Engineer: A histidine, able to stack and to donate or accept hydrogen bonds, sits on a helix of our target, a STAS/SEC14 domain-containing protein from Sphingomonadaceae.

The target sequence is: MFDAQFDPRRCRLHIRYTGFWSAHDAHAIVDRMRAALAGAAGPAARSFTLLDDLRDWPVQSQEVLEITRGFADLVRRAPVSLNAMIVPSALLRLQVGRTLHDLPNCSIFDTYEEADRWLAKVETVAT

The starting antibody Fv is: VH: EVQLVESGGGLVQPGGSLRLSCAASGYTDNLYDIHWVRQAPGKGLEWVGYNFLYDGSTNYNEKFKGRFTISSDKSKNTAYLQMNSLRAEDTAVYYCSRRGLKGPRYYWGQGTLVTVSS VL: DIQMTQSPSSLSASVGDRVTITCRASQAIYYGLAWYQQKPGKAPKLLIYSADFLETGVPSRFSGSGSGTDFTLTISSLQPEDFATYYCQESYKYPLTFGQGTKVEIK

Co-folded model of the target and the binder:
Amino acid sequence: MFDAQFDPRRCRLHIRYTGFWSAHDAHAIVDRMRAALAGAAGPAARSFTLLDDLRDWPVQSQEVLEITRGFADLVRRAPVSLNAMIVPSALLRLQVGRTLHDLPNCSIFDTYEEADRWLAKVETVAT
Amino acid sequence: EVQLVESGGGLVQPGGSLRLSCAASGYTDNLYDIHWVRQAPGKGLEWVGYNFLYDGSTNYNEKFKGRFTISSDKSKNTAYLQMNSLRAEDTAVYYCSRRGLKGPRYYWGQGTLVTVSS
Amino acid sequence: DIQMTQSPSSLSASVGDRVTITCRASQAIYYGLAWYQQKPGKAPKLLIYSADFLETGVPSRFSGSGSGTDFTLTISSLQPEDFATYYCQESYKYPLTFGQGTKVEIK
Repeated sequence: MFDAQFDPRRCRLHIRYTGFWSAHDAHAIVDRMRAALAGAAGPAARSFTLLDDLRDWPVQSQEVLEITRGFADLVRRAPVSLNAMIVPSALLRLQVGRTLHDLPNCSIFDTYEEADRWLAKVETVAT
Repeated sequence: EVQLVESGGGLVQPGGSLRLSCAASGYTDNLYDIHWVRQAPGKGLEWVGYNFLYDGSTNYNEKFKGRFTISSDKSKNTAYLQMNSLRAEDTAVYYCSRRGLKGPRYYWGQGTLVTVSS
Repeated sequence: DIQMTQSPSSLSASVGDRVTITCRASQAIYYGLAWYQQKPGKAPKLLIYSADFLETGVPSRFSGSGSGTDFTLTISSLQPEDFATYYCQESYKYPLTFGQGTKVEIK
């Protein structure tokens, strides 16, 4: 499952990744990701923080992981100021880390509280 | 306690070759990039490229692609910069710098001097 | 490629002065900026990351501000040990690029 919610008060896009994905699901979700990023930016291409929540995303098949490598390109092209990922699973961290090292403004956290605190400092200053 | 130690610098003639090493210690995993950055005497900093130690993938500043090759030995936690067809303008202190996935912060070594005589 | 332009290239100031160094990106880098201090013969030392996050152990007189394309490093009360060259670095996308540096001299 893929759930994207934008908080206009904080200017934060929160994306929740859940469940085991088929390759068909992963392809459809790439388009939903693109739409979510564009929606957060709006017509003025405003900057926003991105929170990727992988707390409930189990280890995926290699085919799904290959399809989702395209997420890095989508994030790179969007006006994302800081990108925080919550990846408590050590095994999933190895799998996604192969893609995420190419995003210099991305950081991985064990908990929501750590990620939220990091993003909140930037969001408070951005007014 | 992350430590980065550069080595292999020295004096080399124009057209020569040299291989620099960056040994990393104090890590628990290999999900990090080792970057090469150089600084000519009295000048600013210039990014050369990186090696991702986990899978050996690389990224280069196009200025150096073809003459410089970045590689690694994962078993030794060591990255290498092979420099070929050296020119006088390649004279610089060469730093390695590390960035991991936790905390978007860079840790620097002390540098190694490469002198290309004119 | 993103070009980073620092100003001034050098400045002289007295102990206790407020010092401001600016850095401009050729395109939006949002908060993807770091500031470094470098003393002669030493490696660069990280001061500020993500535009305004103070690195551990860095004195509170250092602060960063800005987003998008225009960034500022401020030293609120210059100390004798702050004599150095300061660099900005974009950390938004590859290739990573640096400002040309600002040399701060103490009168």

Analyst: Every structure and binding effect here comes from computation, not measurement. H: and L: mark the heavy and light chains, target residues have no prefix, and numbering is sequential along each chain. The starting Fv has no reliable pose.

Engineer: What does L:Y30M do in CDR-L1?

Analyst: Predicted affinity falls. Neither the aromatic ring nor the flexible methionine yields a dependable complex, so contacts cannot explain why.

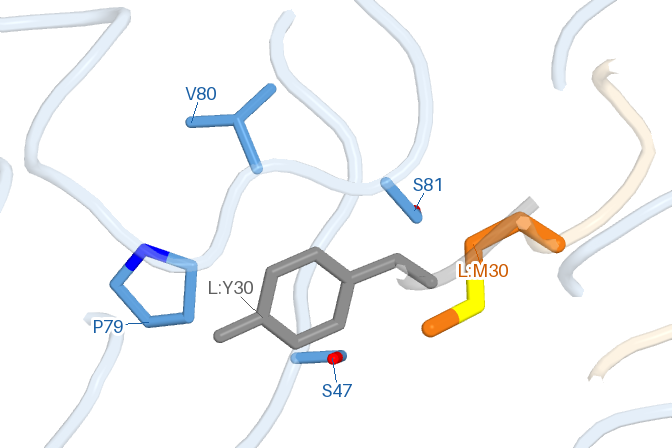
L:Y30M near target S47, V80 and S81, with the old side chain gray, the new one orange and the target blue. In every panel, a dashed line is a polar contact in that particular model; a bond that most other predictions lack is treated as absent in the text.

Engineer: And H:R99N+L:S91A, in the CDR3 loops?

Analyst: The pair is computed to be unfavorable. It removes a positive charge and a hydroxyl, but with the pose still uncertain, neither can be blamed.

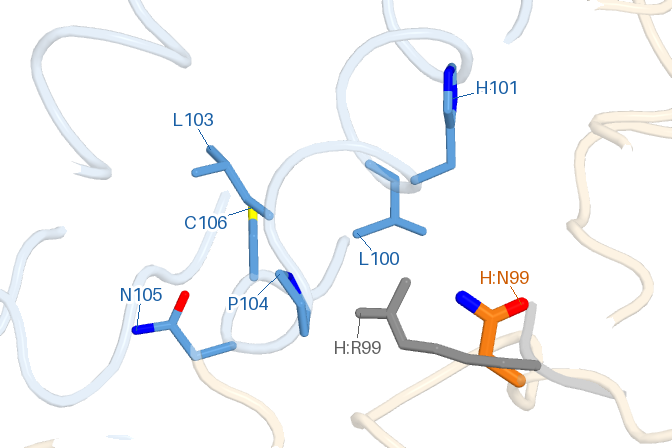
H:R99N with target L100, L103, P104 and C106.

Engineer: What about L:Y31F in CDR-L1?

Analyst: Predicted affinity rises, and this becomes the parent sequence. A credible pose appears, with the phenylalanine against S81, L82 and V122. That largely nonpolar patch may suit a ring without a hydroxyl.

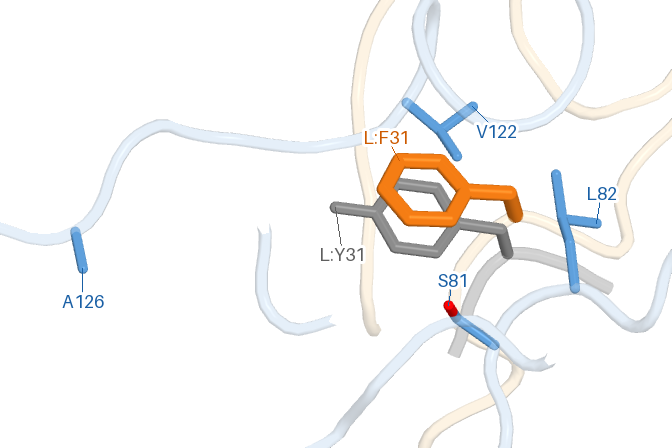
L:Y31F with target S81, L82 and V122.

Engineer: How does H:K102I+L:S50F fare?

Analyst: It is expected to hurt badly. In CDR-H3, H:K102 forms a salt bridge with D110, though near the like-charged R93, while L:S50 in CDR-L2 grazes L82 and W118. The variant has no trustworthy pose. Lost charge, added bulk or both could be responsible.

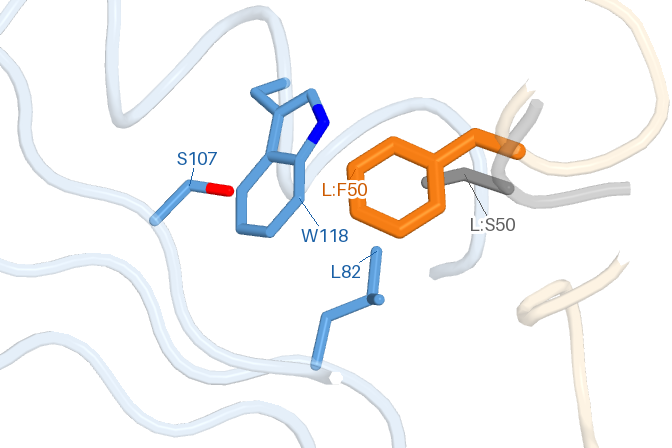
L:S50F with target L82, S107 and W118.

Engineer: And H:K102M alone?

Analyst: That is predicted to be harmful, and the pose again becomes uncertain. Methionine is long like lysine but uncharged, so pairing with D110 probably outweighs any repulsion from R93.

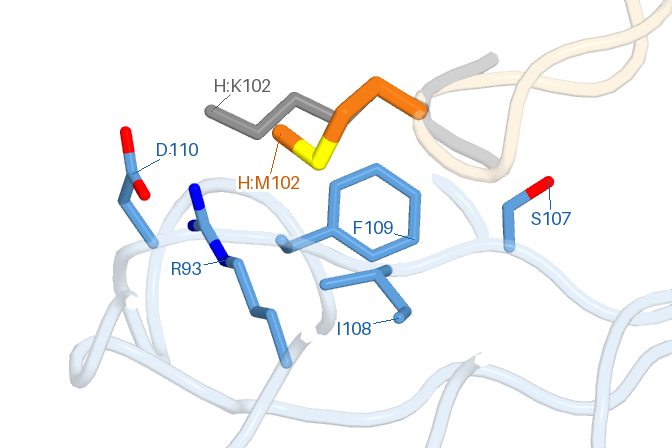
H:K102M with target R93, F109 and D110.

Engineer: What happens with L:Y92E in CDR-L3?

Analyst: Predicted affinity falls steeply. The tyrosine rests on N105, whereas the glutamate variant finds no clear placement. A carboxylate is presumably a poor replacement for a broad ring against this neutral loop residue.

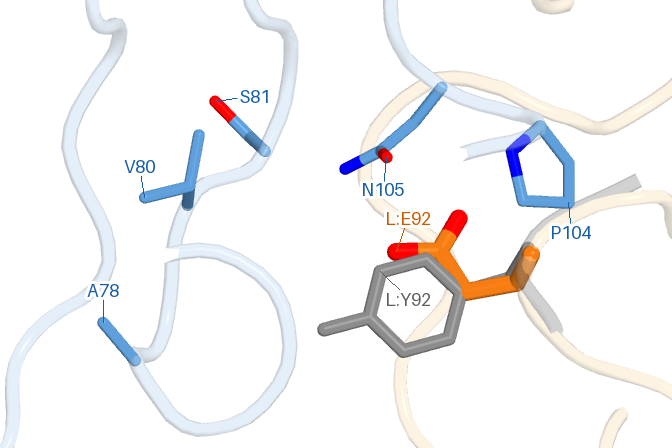
L:Y92E, laid onto the earlier pose, with target V80, P104 and N105.

Engineer: Take H:P104Q+L:Y94S.

Analyst: Together they are computed to be strongly unfavorable. H:P104 in CDR-H3 lies against W118, and L:Y94 in CDR-L3 covers target D102 and P104. Both rings give way to polar side chains and the pose becomes unreliable, but their effects cannot be separated.

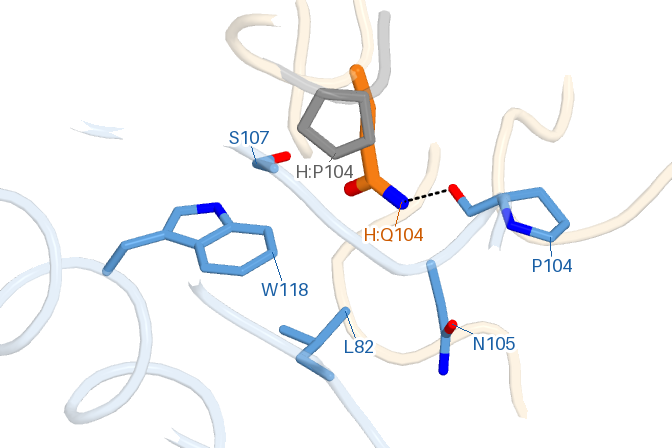
H:P104Q with target L82, S107 and W118.

Engineer: What about H:N30G+H:F52Y, in CDR-H1 and CDR-H2?

Analyst: The pair is expected to help, and both join L:Y31F in the parent sequence. H:30 has no consistent contact either way. The H:52 ring stays against G97, R98 and H101, now carrying a hydroxyl.

CDR-H3 contacts shift too. H:K102 gains packing on F109 and a salt bridge to E114, H:R99 trades a backbone hydrogen bond at H101 for one at L100, and H:L101 stops packing against H101 and I108. This variant cannot apportion the credit.

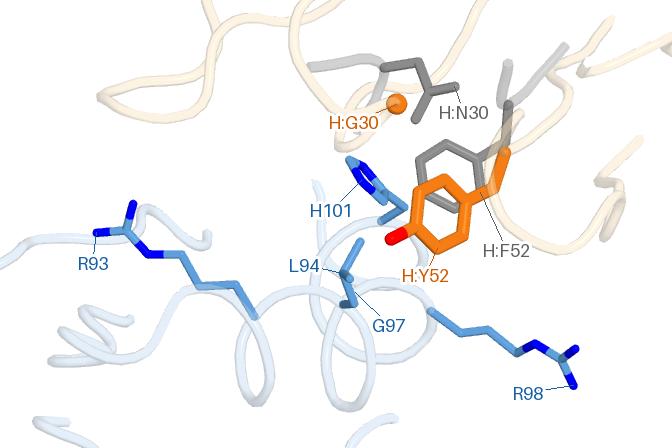
H:N30G+H:F52Y with target L94, G97, R98 and H101.

Engineer: How about H:R99E?

Analyst: Predicted affinity falls sharply. The arginine lies against P104 and hydrogen-bonds to the backbone of L100, L103, P104 and C106. Glutamate cannot donate to backbone carbonyls, which probably explains why no convincing pose remains.

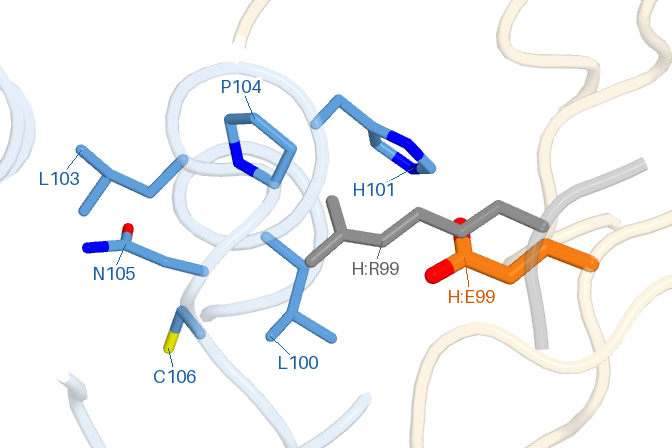
H:R99E with target L100, L103, P104 and C106.

Engineer: And L:Y30R?

Analyst: It is predicted to be very harmful. The tyrosine sits on S47 and S81, while arginine lies along P79, V80 and S81. L:Y92 loses its hydrogen bond to the V80 backbone and its packing on N105, and L:L96 comes off P104. Since methionine also does worse here, the ring may help seat the light chain.

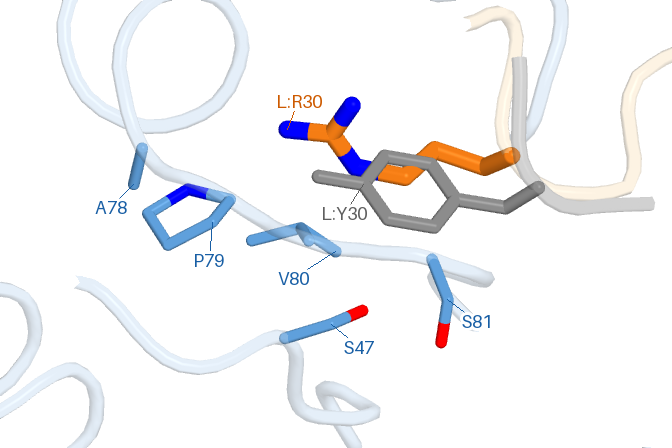
L:Y30R with target S47, P79, V80 and S81.

Engineer: What does L:Y94G do?

Analyst: It is expected to hurt severely. The tyrosine hydrogen-bonds to the H101 backbone and covers D102 and P104. Glycine offers neither hydroxyl nor ring, and the pose is no longer secure. Both features plausibly matter.

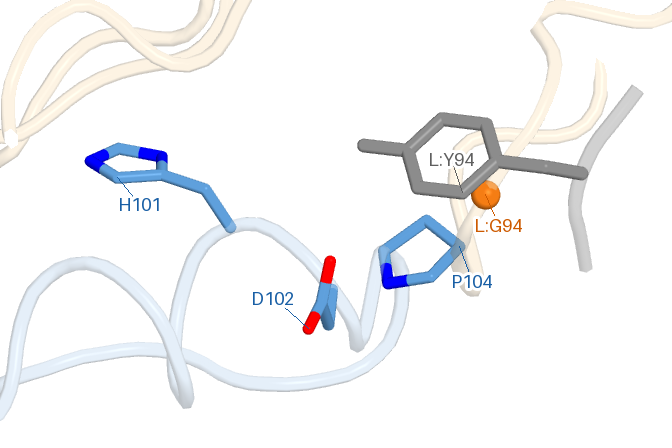
L:Y94G, laid onto the earlier pose, with target H101, D102 and P104.

Engineer: What about H:D33A in CDR-H1?

Analyst: Predicted affinity rises substantially, and the substitution enters the parent sequence. Aspartate touches H101 and hydrogen-bonds to it, while alanine keeps only the packing. Burying a carboxylate may cost more in lost hydration than that bond repays.

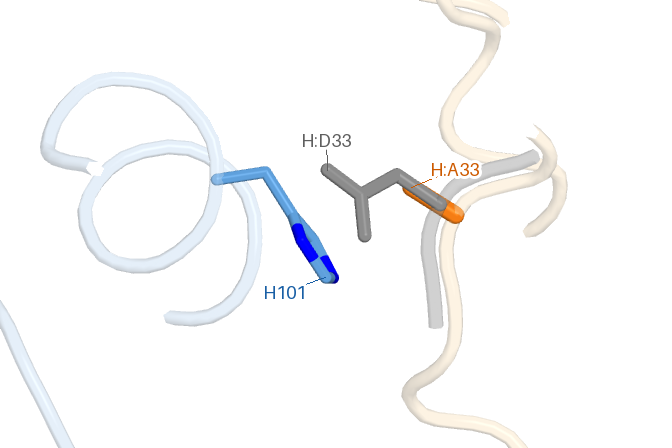
H:D33A with target H101.

Engineer: How does L:G32I+L:S91H compare?

Analyst: It is computed to be unfavorable. Isoleucine reaches L82, where the CDR-L1 glycine has no steady partner. Histidine presses on P104 and bonds to its backbone, where serine only skims P104 and N105. However, H:R99 loses its bond to the L103 backbone and L:L96 loses P104. The combined bulk may displace more useful contacts.

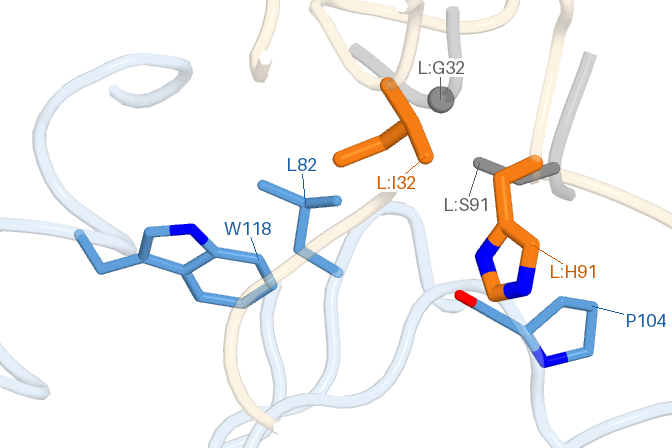
L:G32I+L:S91H with target L82, P104 and W118.

Engineer: And H:Y50G in CDR-H2?

Analyst: Predicted affinity falls a long way. The tyrosine lies against H101 and hydrogen-bonds to its backbone and to D102. Glycine hardly reaches H101, and a new bond from H:N59 to that histidine apparently cannot compensate.

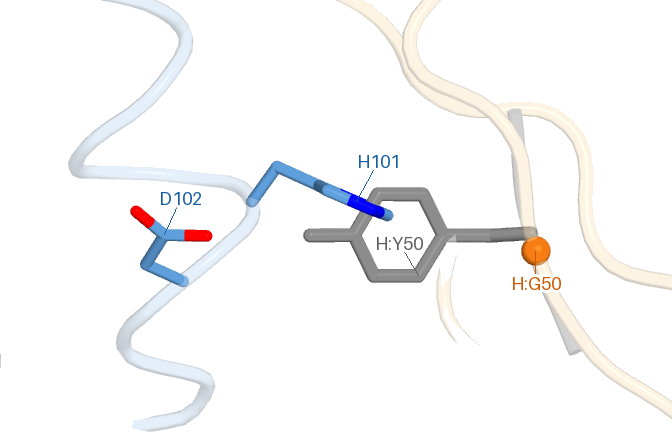
H:Y50G with target H101 and D102.

Engineer: What of H:G100S in CDR-H3?

Analyst: It is predicted to be harmless, with no real gain, so glycine stays. Neither residue keeps contact with the target, and the loop seems to tolerate a small side chain.

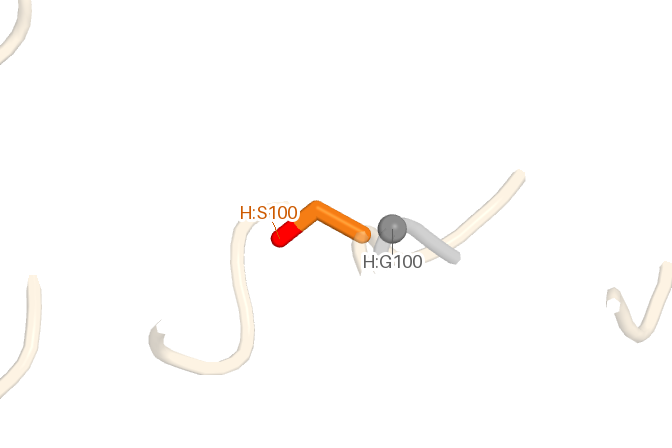
A close-up of H:G100S, with no target residue near enough to draw.

Engineer: And H:Y32Q in CDR-H1?

Analyst: Predicted affinity is about unchanged, and tyrosine stays. Both side chains only brush H101, so this ring probably contributes little.

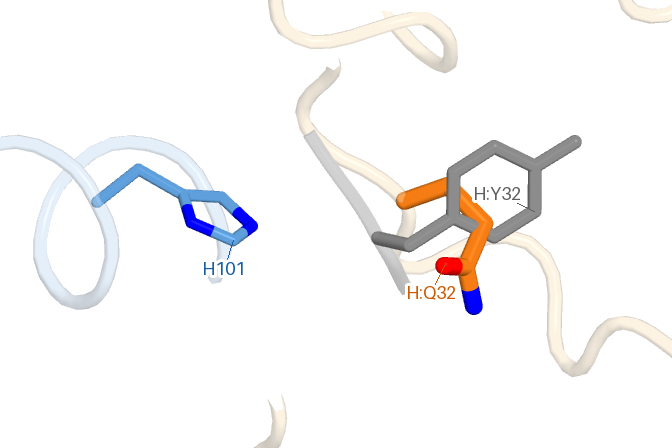
H:Y32Q with target H101.

Engineer: What does the reversal H:G30N do?

Analyst: It is computed to be neutral, and glycine is kept. Either residue just grazes L94. This suggests that H:F52Y supplies the earlier pair's gain, although the background now includes H:D33A. In the parent sequence, H:Y52 hydrogen-bonds to the L94 backbone, which a phenylalanine side chain cannot do.

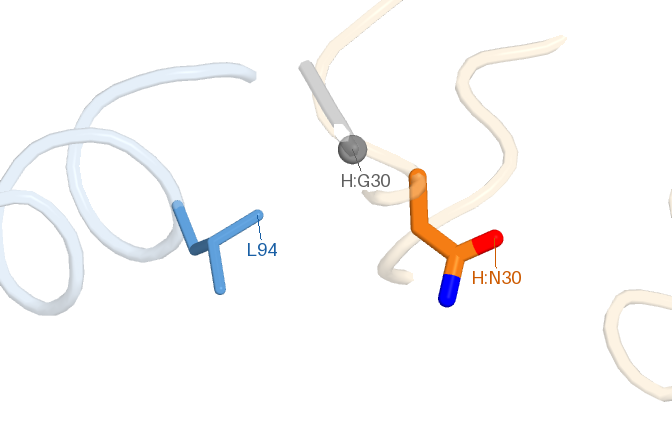
H:G30N with target L94.

Engineer: Which design is best overall?

Analyst: The one carrying H:N30G+H:D33A+H:F52Y+L:Y31F. Its predicted affinity is far above that of the start, and its modelled interface is confident.

Its sequence is: VH: EVQLVESGGGLVQPGGSLRLSCAASGYTDGLYAIHWVRQAPGKGLEWVGYNYLYDGSTNYNEKFKGRFTISSDKSKNTAYLQMNSLRAEDTAVYYCSRRGLKGPRYYWGQGTLVTVSS VL: DIQMTQSPSSLSASVGDRVTITCRASQAIYFGLAWYQQKPGKAPKLLIYSADFLETGVPSRFSGSGSGTDFTLTISSLQPEDFATYYCQESYKYPLTFGQGTKVEIK

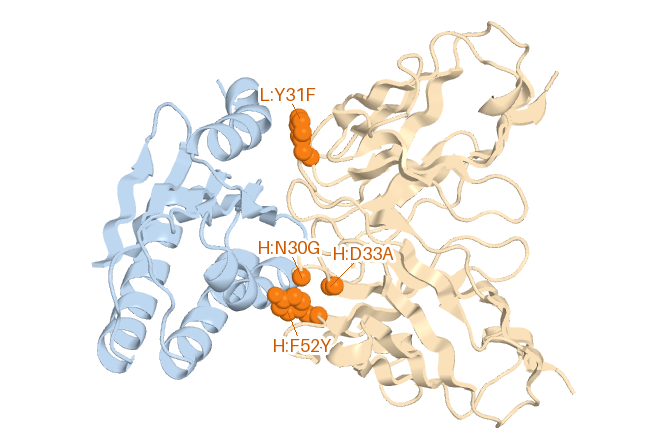
The final complex, with the target pale blue, the binder pale orange and side chains that differ from the start as orange spheres.

Engineer: So what does this target want from a binder?

Analyst: The predictions favor surrounding H101 with tyrosines at H:50, H:52 and L:94, which combine packing with hydrogen bonds to the target backbone, and with a small, uncharged alanine at H:33. They favor arginine at H:99 for the backbone of L100, L103 and C106, and lysine at H:102, now paired with E114. The light chain does best with tyrosine at L:30 against S47 and S81, phenylalanine at L:31 against K121 and V122, and tyrosine at L:92 by V80 and N105.

The model also shows salt bridges from H:D55 to R98 and from L:D52 to K121, though no variant tests them. H:30, H:32 and H:100 tolerate the changes tried. The predictions argue against acids at H:33, H:99 or L:92, removing the charge at H:102, stripping the contacting rings, and enlarging L:32 and L:91 together.